The target is GABA type A receptor-associated protein, and the starting design is an 82-residue minibinder that lies against it mainly through its strands.

Target sequence: MKFLYKEEHPFEKRRSEGEKIRKKYPDRVPVIVEKAPKARIGDLDKKKYLVPSDLTVGQFYFLIRKRIHLRAEDALFFFVNNVIPPTSATMGQLYQEHHEEDFFLYIAYSDESVYGI

Starting binder: MRIISLTVRPKDKEGEKLSEEEREKLLEKAMKVVEKYKKKLGDDVKAVVDLIDEEILNMYEAAIILDDDEEDGEIEVDVLLN

This is the structural model for those sequences.
């Protein structure tokens, strides 16, 4: 999946920051959230989040929905490595399974259930 | 479930870029403000999510997630520090 954060920040800078965050805040995980390509949905004003490991994906959905000003009837899908994560998983489980070598977890969001459409 | 979107910023530094030392002091004070809200809200607080900015800023932002019986919503709070 393609992220602007990676284009805007060199790998070594991202890795240094992610490693420092993980060491300083071991009960939290650093997450980058960006809109998927071609998605017709609102933008986020902040893309970098420090998230408690025990927060569920469903609770994180609720936060993101509010920050992009979605109505209750509007669809929202998360993608982690092109897969929709289960809402009952914790952000810590998602991070452990899917974090990148820069120590960040990358999540794309879309109004479509398929990434990049 | 409700969210309190908390912004903490220095009263006398609006729009000004903070030094690294000033930013560290802001973070320390902001964490105390967040803790006061967590204490006031008690067991309803499920989590605090920090929103990290990539630039040196004159503010700190957090989302306090409440797992309560209230209808879904968001409350915005701005805190000015002396």

Every structure and outcome here comes from computation, and none from measured binding. The binder's second strand pairs with the target through backbone hydrogen bonds, from binder Asp50 to target Leu50 and from nearby binder Ile52 to target Lys48. The binder's Met1, Ile3, Val49, Ala63 and Ile65 cover a hydrophobic surface formed by the target's Tyr49, Leu55, Phe62 and Leu63. Salt bridges join binder Asp50 to target Arg28 and binder Glu61 to target Arg67.

Each round is compared with the parent sequence, the best design so far, and its mutations carry forward only if it ranks better.

Problem 1. What happens on changing binder serine 5 to arginine, glutamate 61 to leucine and isoleucine 65 to glutamine?

Solution. Predicted affinity decreases sharply, and the binder can no longer be placed reliably. Leucine cannot keep the salt bridge to target Arg67, glutamine is a polar replacement for a contact with target Leu55, and the new arginine may bring positive charge near target Arg67. Any of these could contribute.

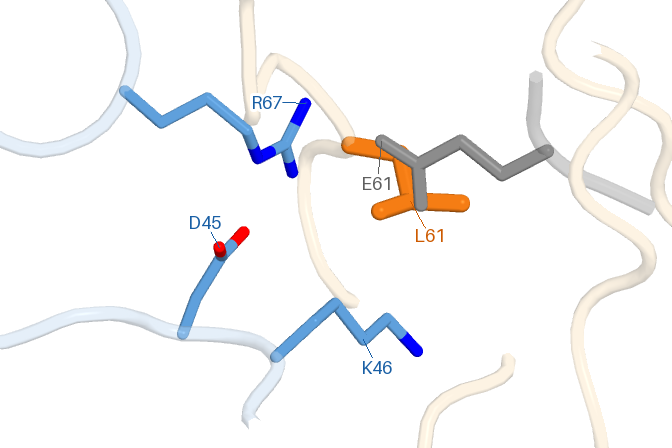
Glutamate 61 to leucine, overlaid on the parent pose, with the old side chain gray, the new one orange and target Asp45, Lys46 and Arg67 blue. The close-ups each come from a single predicted structure, whose polar contacts are dashed; the text follows the consensus of the predictions, so the two can differ.

Problem 2. How does the design fare with glutamate 61 to arginine alone?

Solution. It ranks about the same. Glutamate pairs with target Arg67 but sits near target Asp45, a like charge. Arginine pairs with that aspartate but sits near the target's Lys46 and Arg67. This mixed patch seems to offer either charge both attraction and repulsion.

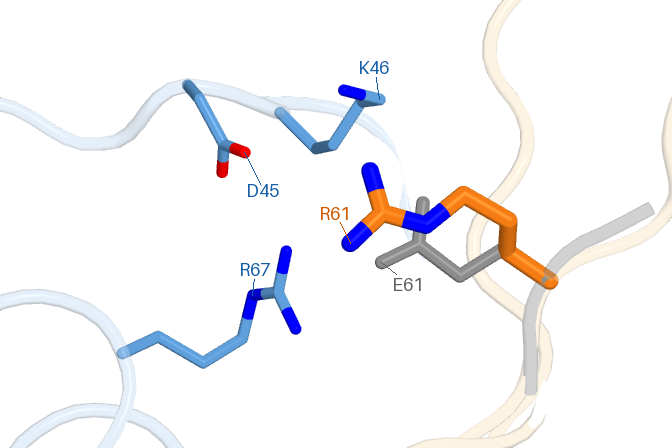
Glutamate 61 to arginine, beside target Asp45, Lys46 and Arg67.

Problem 3. What if valine 48 to leucine and valine 49 to methionine accompany glutamate 61 to arginine?

Solution. The combination is predicted to impair binding severely, leaving no dependable pose. In the parent sequence, Val49 rests against target Tyr49 and Leu63, while Val48 grazes target Leu50 and Pro52. Since the arginine alone is tolerated, the larger strand residues are the likelier cause, perhaps through crowding.

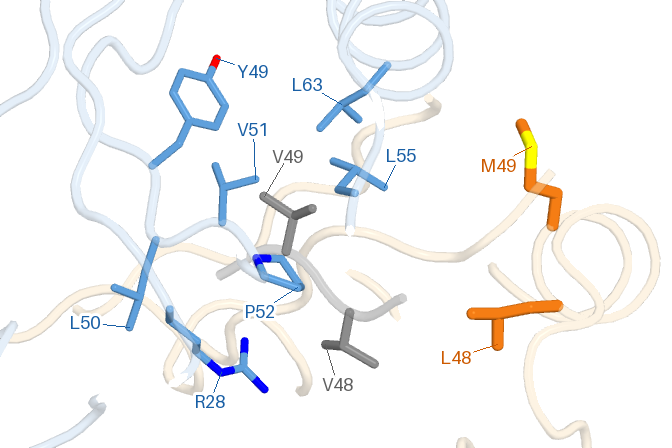
Valine 48 to leucine and valine 49 to methionine, overlaid on the parent pose near target Tyr49, Leu50, Pro52 and Leu63.

Problem 4. What follows from arginine 2 to lysine, isoleucine 52 to leucine and leucine 57 to phenylalanine?

Solution. Predicted affinity holds steady. Binder Leu52 gives up contact with target Leu50 but keeps the backbone hydrogen bond to target Lys48. Binder position 2 still only brushes target Phe62, and position 57 has no lasting contact either way.

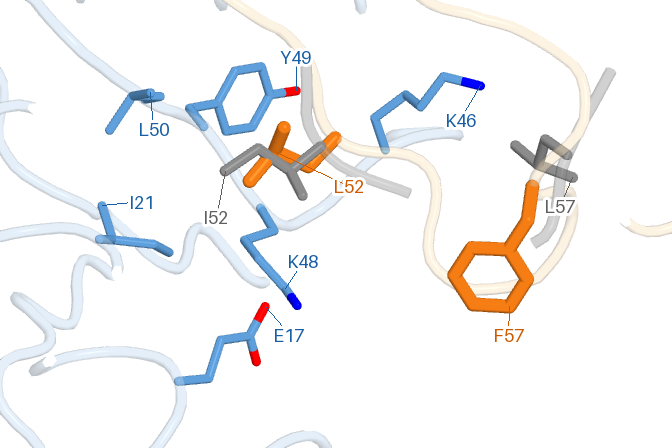
Isoleucine 52 to leucine and leucine 57 to phenylalanine, with target residues including Lys48, Tyr49 and Leu50.

Problem 5. What is the effect of glutamate 14 to lysine?

Solution. The ranking is essentially unchanged. Neither side chain at this loop position makes steady contact with the target, which probably explains why reversing the charge matters so little.

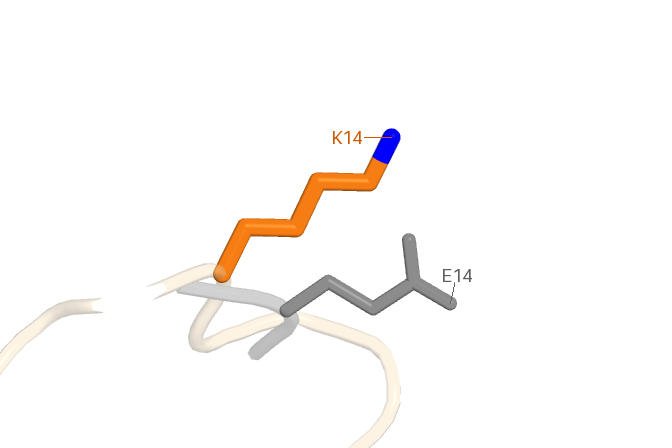
Glutamate 14 to lysine, with no target residue near enough to draw.

Problem 6. Where does methionine 1 to alanine leave the design?

Solution. Expected affinity stays much the same. Alanine still touches target Phe62, so the long methionine side chain appears dispensable at this end of the binder.

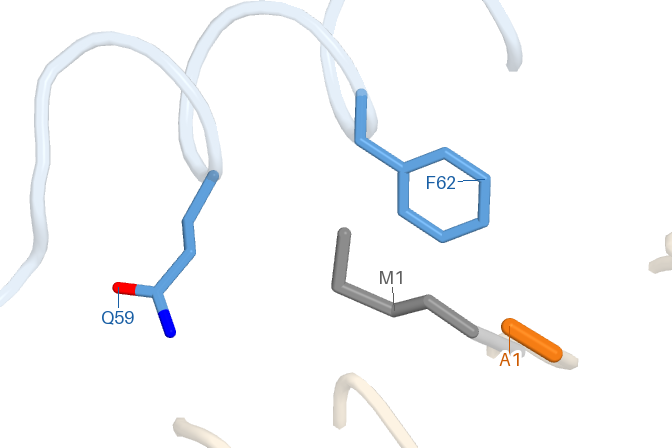
Methionine 1 to alanine, beside target Gln59 and Phe62.

Problem 7. How does aspartate 50 to asparagine compare with the parent sequence?

Solution. The two rank about level. The neutral amide loses the salt bridge to target Arg28, while the backbone hydrogen bond to target Leu50 survives. In this pose, strand pairing seems to matter more than the charge.

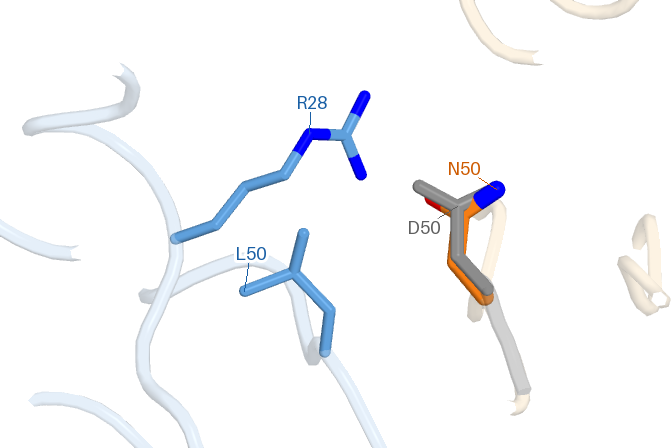
Aspartate 50 to asparagine, beside target Arg28 and Leu50.

Problem 8. What comes of alanine 47 to leucine, aspartate 50 to leucine and glutamate 54 to leucine?

Solution. Little change in binding is predicted. Binder Leu47 reaches target Pro52, Asp54 and Leu55, where alanine makes scant contact. The leucine at binder position 50 keeps the backbone bond and trades its salt bridge for packing against target Leu50, while binder position 54 loses touch with target His9. Gains and losses may cancel.

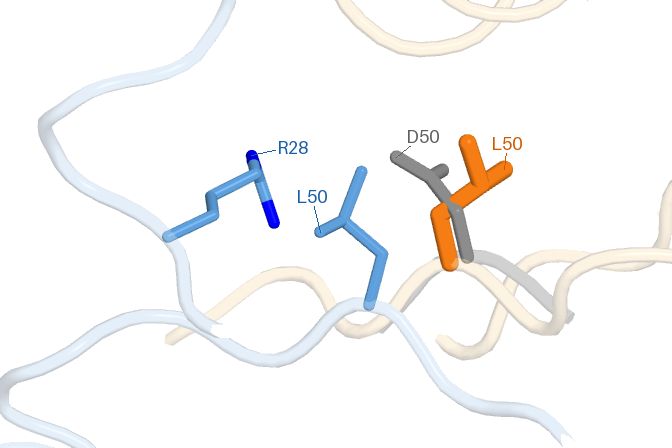
Aspartate 50 to leucine, beside target Arg28 and Leu50.

Problem 9. How do lysine 46 to asparagine, aspartate 72 to arginine and glycine 73 to alanine fare together?

Solution. They are expected to reduce affinity, and the pose becomes uncertain. In the parent sequence, binder Lys46 meets target Gln59, Asp72 meets target Phe62, and Gly73 skims target Phe62 and Lys66. An arginine near that target lysine could be repelled, but this round isolates no single mutation.

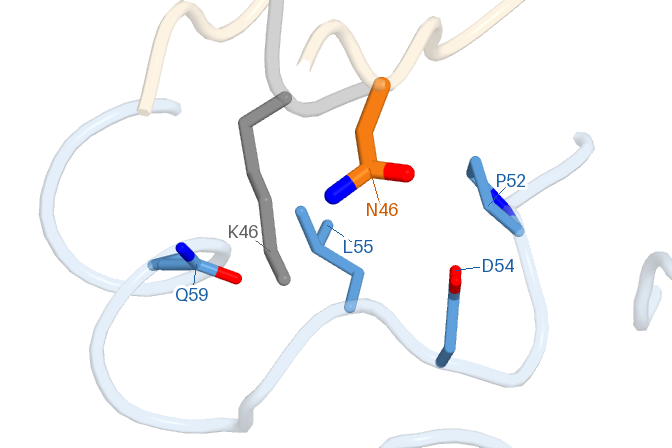
Lysine 46 to asparagine, with target Pro52, Asp54, Leu55 and Gln59.

Problem 10. What does arginine 2 to valine do?

Solution. The variant ranks worse and has no trustworthy placement. This first-strand arginine only grazes target Phe62, so its contacts do not explain the result. Lysine is tolerated here in round 4, which suggests a preference for a long or positive side chain.

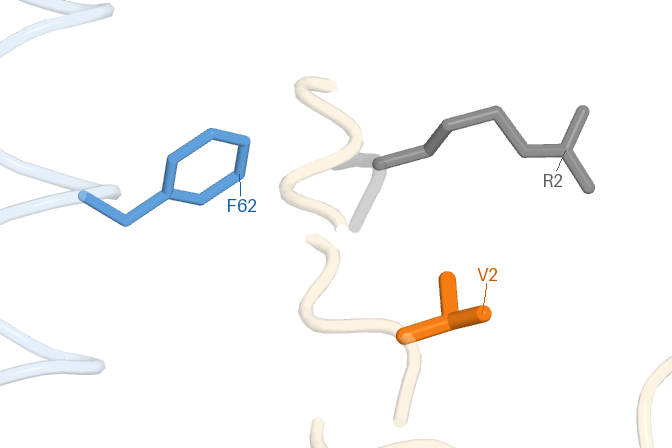
Arginine 2 to valine, overlaid on the parent pose beside target Phe62.

Problem 11. What results from lysine 36 to glutamate?

Solution. Predicted affinity increases greatly, and this variant becomes the parent sequence. Position 36, in the binder's first helix, has no steady target contact before or after, so the effect appears indirect. Along that helix, binder Glu28 now meets target Lys24 and Met31 meets target Arg28. Binder Lys46 moves from target Gln59 to Asp54, and binder Val48 now occupies the patch at target Tyr49 and Leu63. A more negative helix may settle more readily against this positive face of the target.

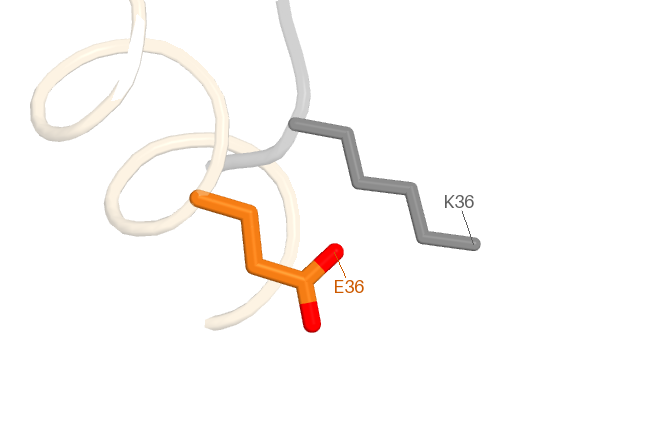
Lysine 36 to glutamate, with no target residue within drawing range.

Problem 12. How does the design respond to methionine 31 to glutamine?

Solution. The mutation is predicted to impair binding. Methionine lies against target Tyr25 and Arg28, whereas glutamine holds neither. The pose shifts: the helix loses contacts with target Lys20, Lys24 and Tyr25, and binder Val49 and Asp50 resume contacts seen in the starting design. The nonpolar methionine probably helps anchor the helix in a way that a polar residue of similar length cannot.

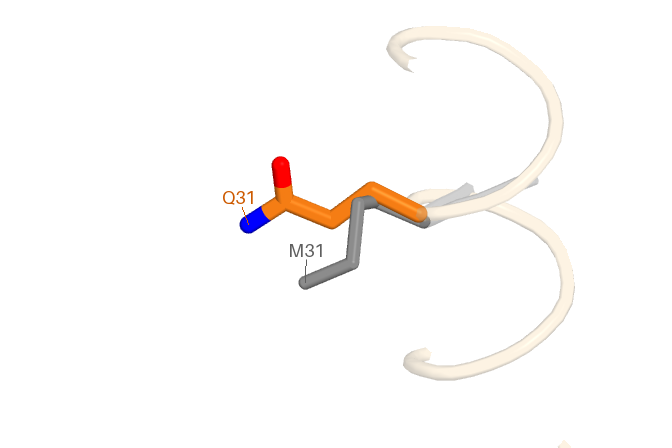
Methionine 31 to glutamine, with the old binder overlaid on the new pose and no target residue close enough to draw.

Problem 13. What happens with methionine 1 to tyrosine, valine 48 to tryptophan and glutamate 61 to aspartate?

Solution. Predicted affinity decreases. Binder Val48 nestles among target Tyr49, Val51 and Leu63, but tryptophan only brushes target Leu55 in a shifted pose. The shorter binder Asp61 keeps a salt bridge to target Lys46 and loses the one to Arg67, while binder Tyr1 still meets target Phe62. Excess bulk at position 48 is a plausible cause, though it is not tested alone.

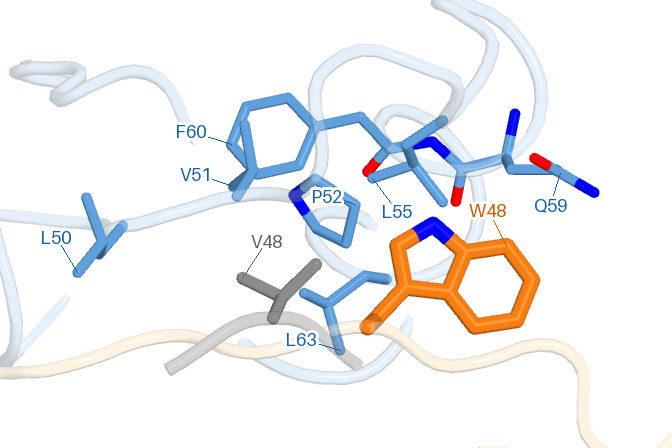
Valine 48 to tryptophan, with target residues including Val51, Leu55 and Leu63.

Problem 14. What is the effect of isoleucine 52 to proline?

Solution. It is expected to enhance affinity, and the proline joins the parent sequence. In the current pose, either residue makes only glancing contact with target Lys48, so contacts do not account for the gain. Proline restricts backbone motion and may steady the loop after the second strand.

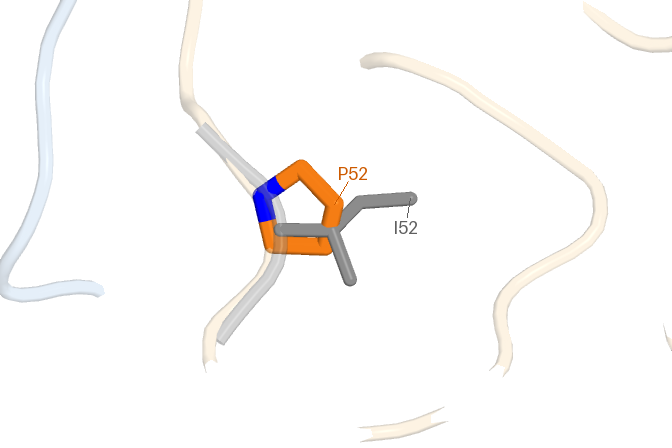
Isoleucine 52 to proline, with no target residue near enough to show.

Problem 15. What follows from glutamate 24 to aspartate, aspartate 43 to proline and isoleucine 64 to phenylalanine?

Solution. Together they are predicted to improve binding greatly, and all three carry forward. Binder Asp24 keeps the helix's salt bridge to target Lys20, and positions 43 and 64 make no steady target contact in either form. Elsewhere, binder Asp72 leaves target Phe62 for a salt bridge with target Lys66, while binder Ile3 loses that lysine and binder Asp67 loses a hydrogen bond to target Gln59. The gain may arise within the binder's fold, but the contacts give no clear explanation and no one mutation earns the credit.

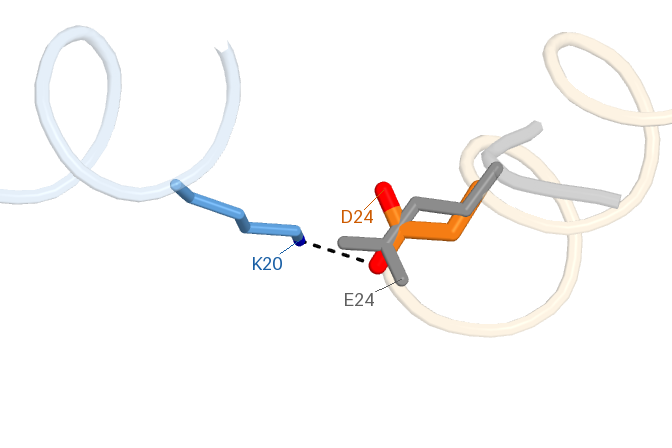
Glutamate 24 to aspartate, beside target Lys20.

Problem 16. How does isoleucine 3 to valine compare?

Solution. It ranks alongside the parent sequence. The smaller side chain keeps the first strand's contact with target Phe62 and also meets target Leu63. Either branched hydrophobic residue seems adequate.

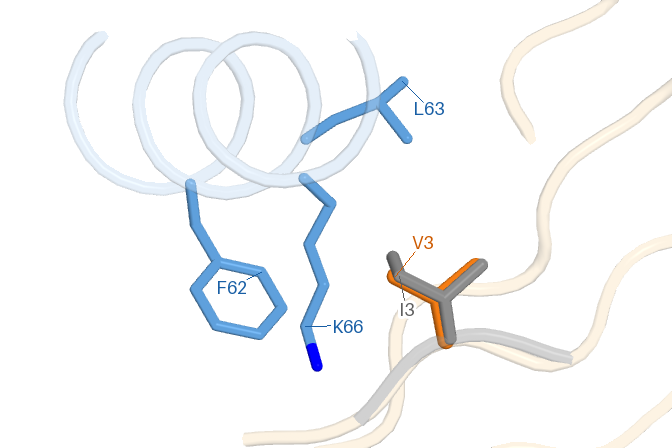
Isoleucine 3 to valine, with target Phe62, Leu63 and Lys66.

Problem 17. What comes of leucine 27 to asparagine?

Solution. Predicted affinity falls steeply. Leucine on the binder's helix rests against target Tyr25, while asparagine makes no lasting contact. New contacts elsewhere, including a salt bridge from binder Glu35 to target Arg28, do not compensate. A small polar amide is probably a poor substitute for nonpolar surface beside this aromatic ring.

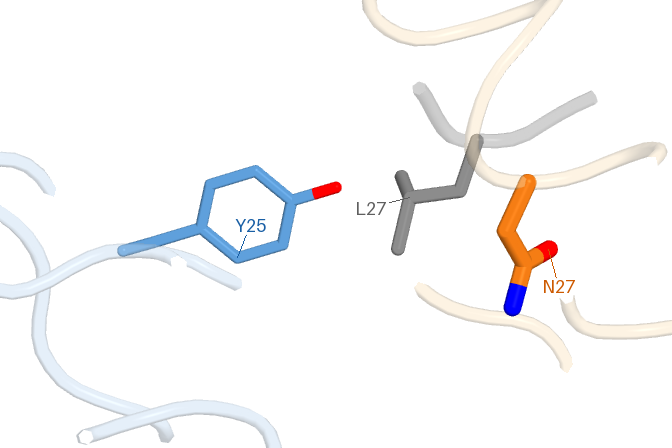
Leucine 27 to asparagine, beside target Tyr25.

Problem 18. What does glutamate 28 to arginine do?

Solution. Modelled binding is about the same. Arginine still lies along target Lys24 despite their like charges, suggesting that packing matters more than charge here. Binder Leu27 also loses its contact with target Tyr25, so the loss of that contact alone may not explain round 17.

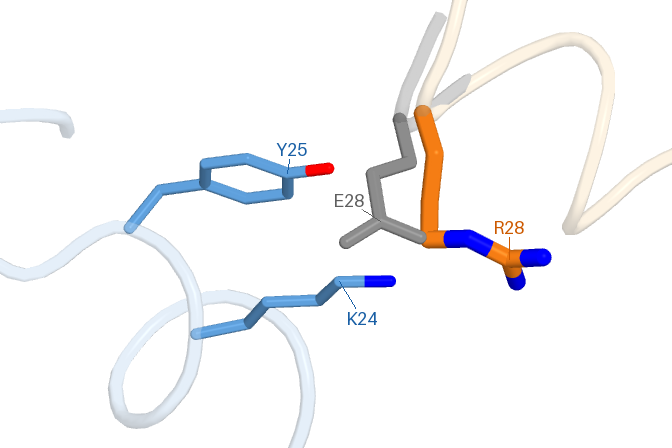
Glutamate 28 to arginine, beside target Lys24 and Tyr25.

Problem 19. How does the design fare with glutamate 28 to leucine, lysine 46 to phenylalanine and leucine 51 to serine?

Solution. It ranks far worse, and its placement becomes unreliable. In the parent sequence, binder Glu28 touches target Lys24, binder Lys46 hydrogen-bonds to the backbone of target Asp54, and binder Leu51 lies across target Lys48, Tyr49 and Leu50. Phenylalanine's side chain cannot make that bond, and serine offers little nonpolar surface. Both are plausible costs, but their shares are unknown.

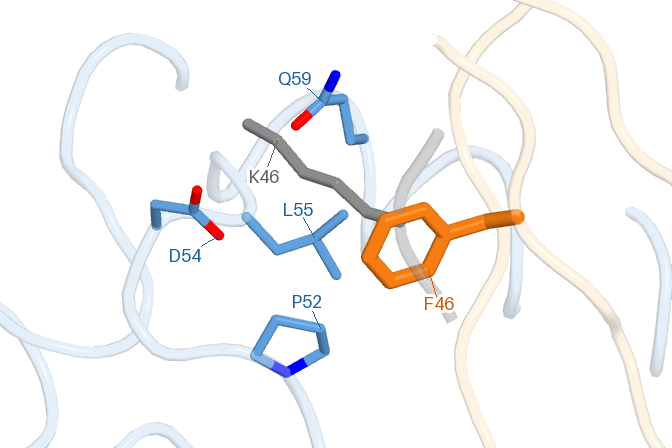
Lysine 46 to phenylalanine, with target Pro52, Asp54, Leu55 and Gln59.

The best design overall comes from round 15. It ranks far better than the start and has a confidently predicted interface. It carries glutamate 24 to aspartate, lysine 36 to glutamate, aspartate 43 to proline, isoleucine 52 to proline and isoleucine 64 to phenylalanine.

Final binder: MRIISLTVRPKDKEGEKLSEEERDKLLEKAMKVVEEYKKKLGPDVKAVVDLPDEEILNMYEAAFILDDDEEDGEIEVDVLLN

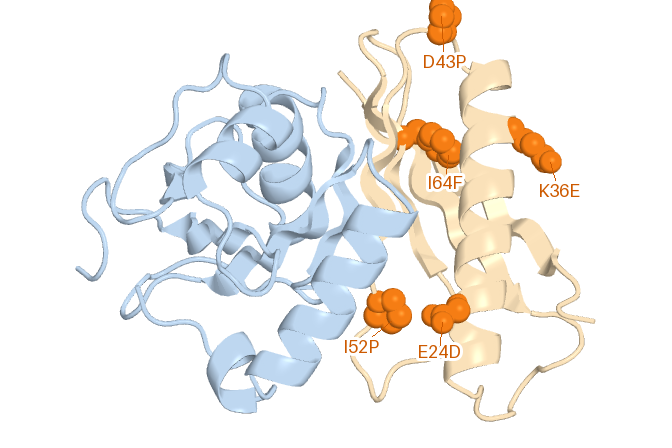
The whole final complex, with the target pale blue, the binder pale orange and side chains that differ from the start as orange spheres.

For this target, the predictions favor a paired strand supported by a helix. Backbone hydrogen bonds join binder Val49 to target Leu50 and binder Leu51 to target Lys48. Modest hydrophobic side chains fill the surface alongside: binder Val48 among target Tyr49, Val51 and Leu63, binder Leu51 across the target's strand, binder Ala63 against target Leu63, and isoleucine or valine at position 3 against target Phe62. On the helix, nonpolar Leu27 and Met31 are favored beside target Tyr25, with the methionine also reaching target Arg28 and Leu50.

Around this core, acidic binder residues meet the target's positive charges: Glu20 and Asp24 pair with target Lys20, Asp50 with target Arg67, Glu61 with target Lys46, and Asp72 with target Lys66. Binder Lys46 adds a hydrogen bond to the backbone of target Asp54. Residues with little or no contact count too, as the predictions favor glutamate at binder position 36 and proline at 52.

The predictions argue against polar amides at binder positions 27 and 31 and against valine at position 2. With less certainty, because those mutations come in groups, they also discourage extra bulk at positions 48 and 49 and the loss of the binder's Lys46 or Leu51.